A surface made mostly of helices and crowded with charged side chains poses a particular problem: a binder must displace water from polar groups, offer them suitable partners, and find what nonpolar area lies between them. The site considered here, on a DUF1904 domain-containing protein, was of this kind, and the binder was an antibody Fv. All structures and outcomes below were computed, by predicting each complex and evaluating its interface, and none was measured.

Target sequence: MPFIRFKGFTGPQLEEVVPRITEQFALITNIPRERMKAERHDVQALTPSPASVEILMFQRDQEIHNRIASSMQAILEEADLPDVHIFFNILSPALYYKQGKPLTDYRLD

Starting design: VH: EVQLVQSGAEVKKPGSSVKVSCKASGYSFNNKFMHWVRQAPGQGLEWIGEILTSNGITKYNQKFKDRATLTVDKSTSTAYMELSSLRSEDTAVYYCARLPFFPASAGKHVWGQGTLVTVSS VL: DIQMTQSPSSVSASVGDRVTITCKASQSISKALAWYQQKPGKSPKLLIYKTGNLASGVPSRFSDSGSGTDFTLTISSLQPEDFATYFCQQYDLLPYTFGGGTKVEIK

Residues are numbered sequentially along each chain, without an antibody numbering scheme. The starting model met the target mainly through its heavy-chain loops, and each variant was compared with the working design, the best up to that point.

Heavy-chain P100->L replaced a CDR-H3 proline that only grazed target E78. Predicted affinity rose, and the mutation was kept. The leucine packed against E78, although light-chain K50 stopped packing on target E16. The longer side chain probably covered the nonpolar stem of the glutamate.

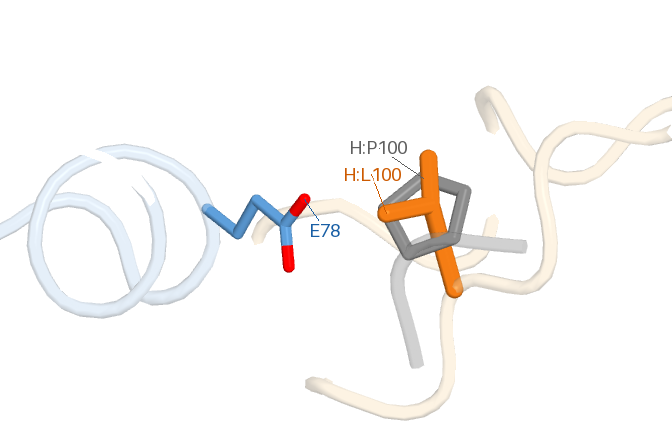
Heavy-chain P100->L beside target E78, with the old side chain gray, the new one orange and the target blue. Dashes in these pictures mark polar contacts in a single prediction; the discussion ignores those that don't recur across predictions.

Heavy-chain N55->H, F102->Y and P103->Q came together. N55, in CDR-H2, had hydrogen-bonded to target S70; in CDR-H3, F102 had lain against target E16, V17, E78 and A79, and P103 had scarcely reached E16. The combination raised predicted affinity and became the working design. H55 hydrogen-bonded to target E63 and S70 and packed against N66 and R67, while heavy-chain N31 gained packing on S70. Y102 and Q103 kept their predecessors' contacts. This pointed toward the histidine, but the variant could not separate the three effects.

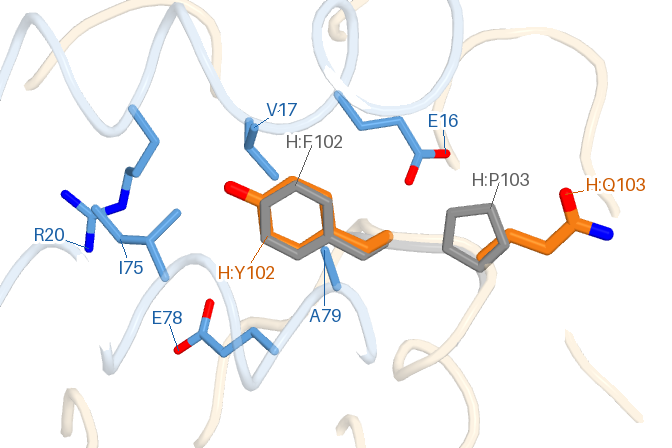
Heavy-chain F102->Y and P103->Q with target E16, V17, R20, I75, E78 and A79.

Heavy-chain H55->T put a small hydroxyl side chain in place of the ring touching target E63, N66, R67 and S70. Predicted affinity fell steeply, and H55 stayed. The complex could not be modelled reliably; threonine may have been too short to span those partners.

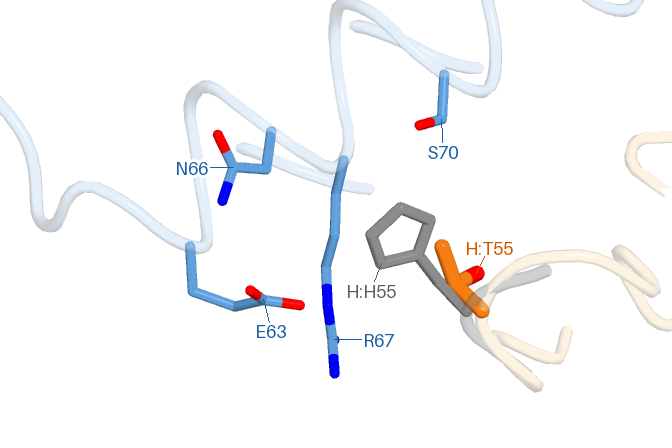
Heavy-chain H55->T laid onto the working design's pose, near target E63, N66, R67 and S70.

Heavy-chain Y102->F removed the hydroxyl from the ring resting on target E16, V17, E78 and A79. A rise in predicted affinity followed, and this reversion was carried forward. The phenylalanine also reached target I75, though heavy-chain R98 lost its salt bridge to E78. A wholly nonpolar ring seemed to suit this patch better, so the earlier gain presumably came from H55, Q103 or both.

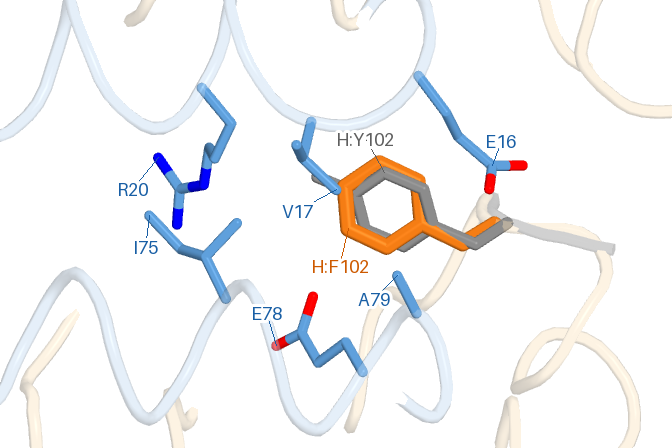
Heavy-chain Y102->F among target E16, V17, R20, I75, E78 and A79.

Heavy-chain F102->S exchanged that ring, with its contacts to target E16, V17, I75, E78 and A79, for a small polar group. The fall in predicted affinity was large, and F102 remained. Serine hydrogen-bonded to the E78 backbone and touched A79, and the heavy-chain R98 salt bridge returned, but heavy-chain A104 slipped off A79. The polar gains apparently could not repay the lost nonpolar burial.

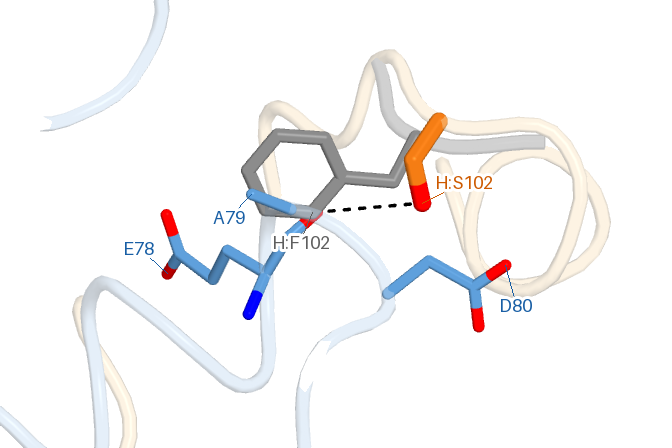
Heavy-chain F102->S near target E78, A79 and D80, with the old binder laid onto the new pose.

Heavy-chain H55->P, R98->E and S105->G formed one variant. H55 had engaged target E63, N66, R67 and S70; in CDR-H3, R98 had brushed target E78, while S105 had packed against E78 and hydrogen-bonded to its backbone. Predicted affinity fell sharply, and none was kept. No dependable pose emerged. Losing the histidine, placing an acid near E78 and loosening the loop with glycine were all plausible causes.

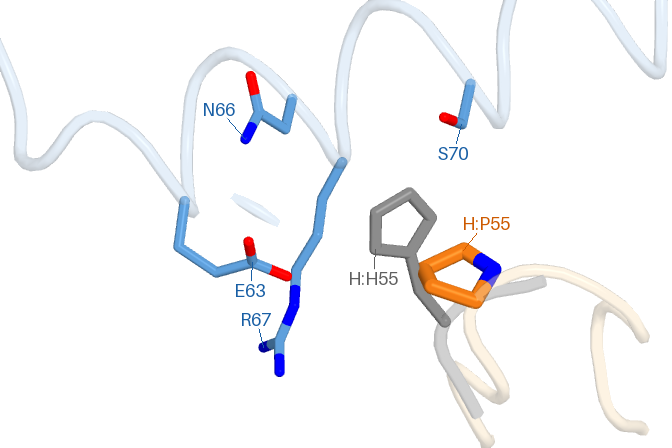
Heavy-chain H55->P superimposed on the working design's pose, with target E63, N66, R67 and S70.

Light-chain L94->I altered a CDR-L3 residue that packed against target E23 and hydrogen-bonded to it through the antibody backbone. Predicted affinity held about level, so leucine stayed. Isoleucine made the same contacts, as was reasonable for an isomer with the same backbone.

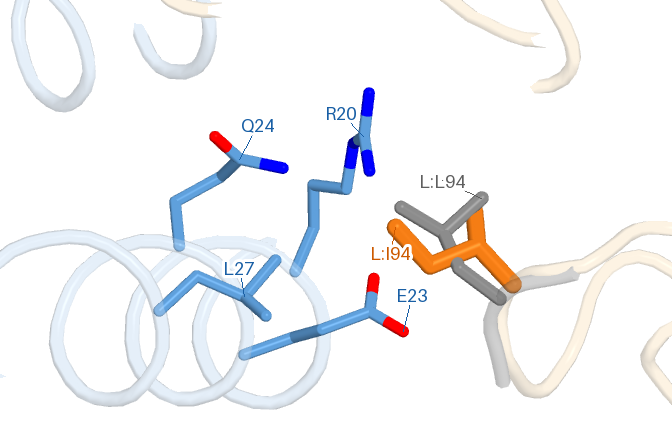
Light-chain L94->I with target R20, E23, Q24 and L27.

Heavy-chain L100->D substituted an acid for the leucine lying against target E78. Predicted affinity fell far below that of the working design, which kept L100. No trustworthy structure was obtained, but repulsion between neighboring carboxylates was a likely cause.

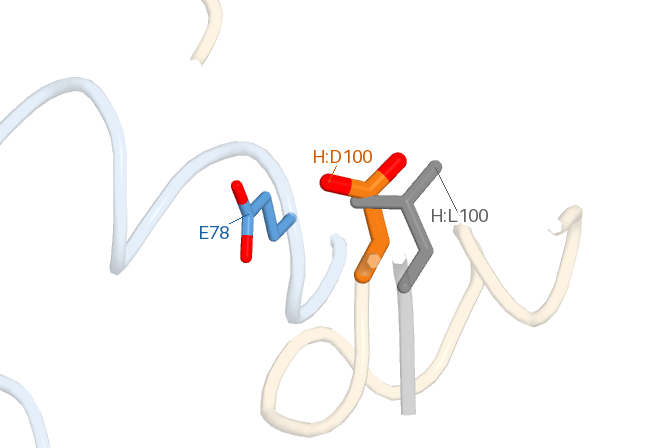
Heavy-chain L100->D laid onto the working design's pose, beside target E78.

Heavy-chain H55->D brought a negative charge to the position contacting target E63, N66, R67 and S70. Predicted affinity fell, and histidine was retained. Aspartate made only glancing contact with R67 and S70, and heavy-chain N31 lost its packing on S70, although heavy-chain R98 regained its bridge to target E78. Aspartate probably lacked the ring's reach, and it could not ordinarily donate a hydrogen bond to E63.

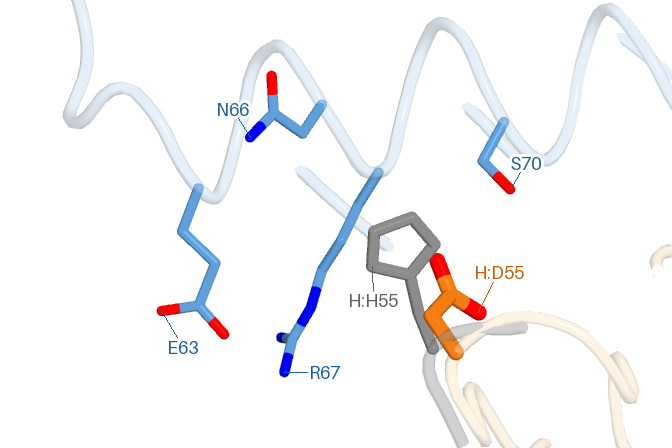
Heavy-chain H55->D with target E63, N66, R67 and S70.

Heavy-chain F102->K placed a flexible cation where the ring met target E16, V17, I75, E78 and A79. The variant fell in predicted affinity and was set aside. Lysine formed a salt bridge with E16 and touched A79, and heavy-chain R98 again paired with E78. However, heavy-chain K59, A104 and S105 lost packing on target L27, A79 and E78, respectively. Charge pairing seemed to make up only partly for the ring.

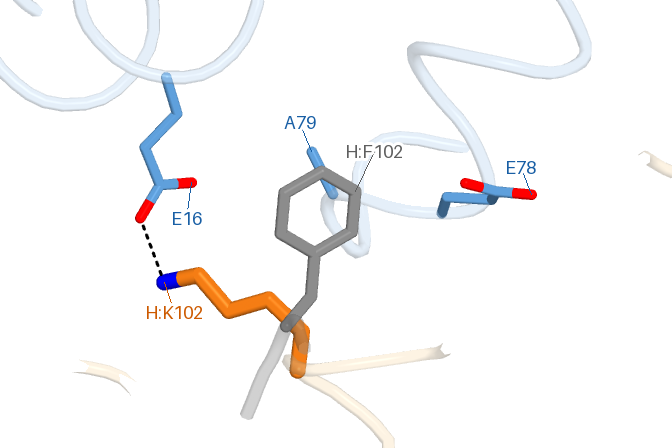
Heavy-chain F102->K near target E16, E78 and A79, with the old binder laid onto the new pose.

Heavy-chain L52->F enlarged a CDR-H2 side chain seated on target S71. There was a large fall in predicted affinity, and L52 stayed. The ring touched target S70, S71 and A74, but heavy-chain N31 lost its hydrogen bond and packing with S70, and heavy-chain K32 lost its salt bridge to target E77. The added bulk may have pushed CDR-H1 away from the helix.

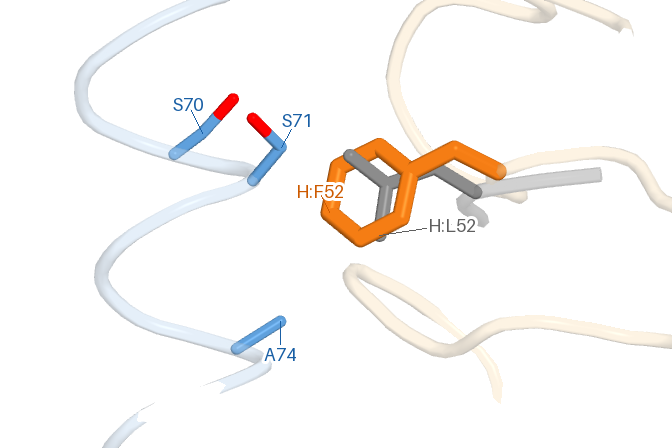
Heavy-chain L52->F against target S70, S71 and A74.

Heavy-chain A104->P changed a CDR-H3 residue that rested on target A79 and D80. Predicted affinity fell heavily, leaving alanine in place. Proline held only D80, and heavy-chain F102 withdrew from target V17 and I75, while the heavy-chain R98 bridge to E78 reappeared. Proline's constrained backbone probably reshaped the loop that positioned the ring.

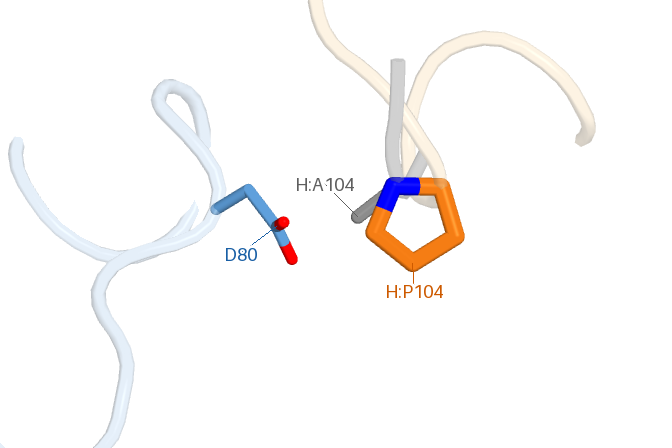
Heavy-chain A104->P beside target D80, with the old binder superimposed on the new pose.

Heavy-chain F33->M swapped the CDR-H1 ring that lay against target Q24, A74 and I75 for a flexible nonpolar chain. Predicted affinity fell a long way, and the mutation was dropped. The antibody adopted a different pose, with methionine against target E77 and P82. Hydrophobicity alone appeared insufficient to hold the original arrangement.

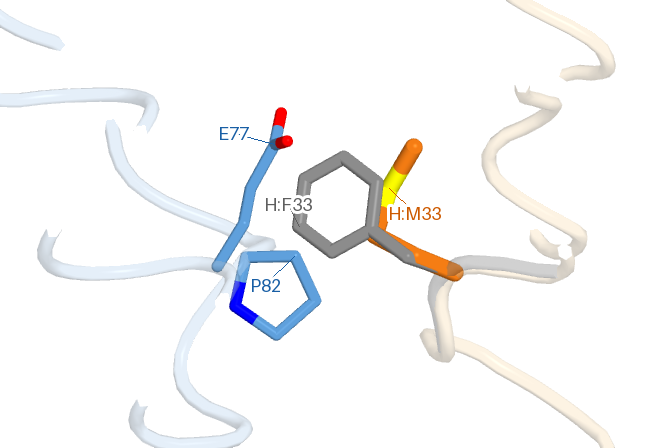
Heavy-chain F33->M near target E77 and P82, with the old binder laid onto the new pose.

Heavy-chain F33->K and T58->Y were combined with light-chain L93->F. F33 had packed against target Q24, A74 and I75, whereas T58 in CDR-H2 had merely skimmed target L27, and L93 in CDR-L3 had skimmed target E23 and R33. Predicted affinity fell greatly, and all three were discarded. The pose was too uncertain to interpret. A charge in the ring's place could have been costly, but the other mutations might have contributed.

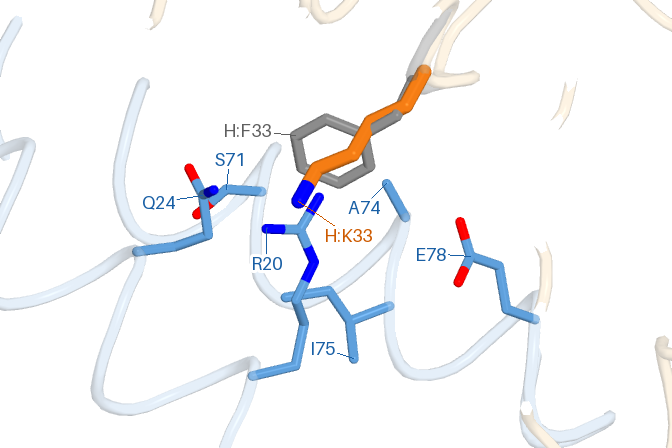
Heavy-chain F33->K laid onto the working design's pose, among target R20, Q24, S71, A74, I75 and E78.

Light-chain L93->N introduced an amide at the position lightly touching target E23 and R33. Predicted affinity was essentially unchanged, and leucine remained. Asparagine hydrogen-bonded to target R33, a bond perhaps worth little more than those to the water it displaced.

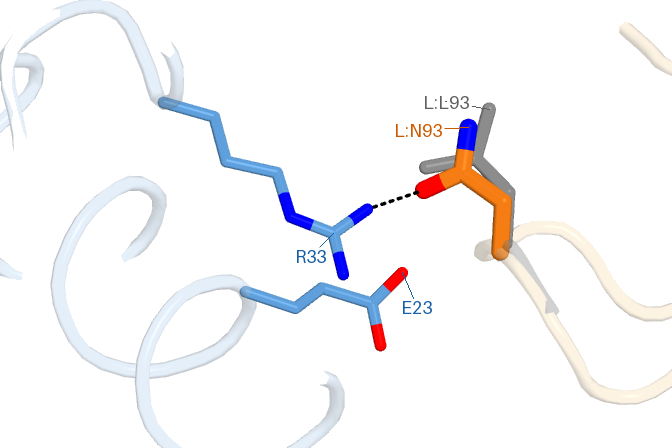
Light-chain L93->N with target E23 and R33.

Heavy-chain F33->R set a flat, charged group in place of the ring contacting target Q24, A74 and I75. The result was a steep fall in predicted affinity, and F33 was retained. Modelling gave no reliable arrangement. Together with the methionine variant, this suggested that the position needed both a ring's shape and its nonpolar character.

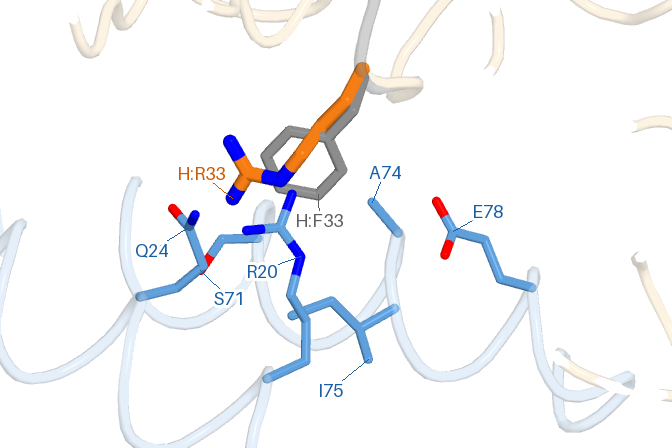
Heavy-chain F33->R superimposed on the working design's pose, among target R20, Q24, S71, A74, I75 and E78.

The best design overall was the one produced by the Y102->F reversion. It differed from the start by heavy-chain N55->H, P100->L and P103->Q, its predicted affinity was far higher, and its interface was modelled with confidence.

Final design: VH: EVQLVQSGAEVKKPGSSVKVSCKASGYSFNNKFMHWVRQAPGQGLEWIGEILTSHGITKYNQKFKDRATLTVDKSTSTAYMELSSLRSEDTAVYYCARLLFFQASAGKHVWGQGTLVTVSS VL: DIQMTQSPSSVSASVGDRVTITCKASQSISKALAWYQQKPGKSPKLLIYKTGNLASGVPSRFSDSGSGTDFTLTISSLQPEDFATYFCQQYDLLPYTFGGGTKVEIK

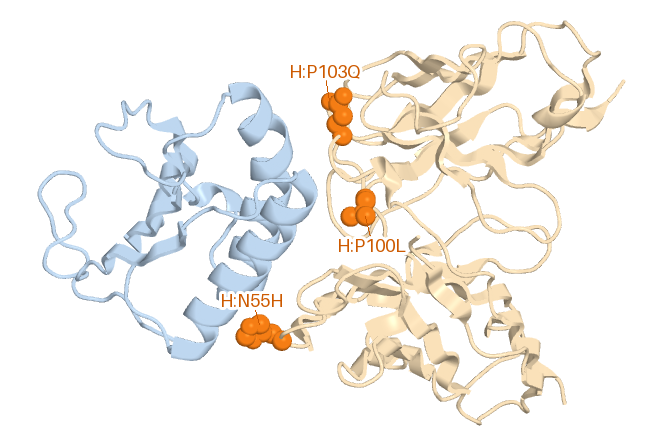
The final complex, with the target pale blue, the binder pale orange and the side chains that differ from the start as orange spheres.

Against this target, the predictions favored phenylalanines at heavy-chain 33 and 102, both reaching target I75, and a histidine at heavy-chain 55 linking target E63 and S70. They favored leucine at heavy-chain 100 against target E78, leucine over a bulkier ring at 52, and alanine over proline at 104. Salt bridges from heavy-chain E50 to target R20 and from heavy-chain K32 to target E77 accompanied this core, though neither residue was varied, while light-chain 93 and 94 tolerated the single changes tried. The predictions disfavored acids at heavy-chain 55 and 100, a short side chain at 55, and small, flexible or charged replacements for the phenylalanines. A new hydrogen bond or salt bridge was not predicted to repay the loss of their packing.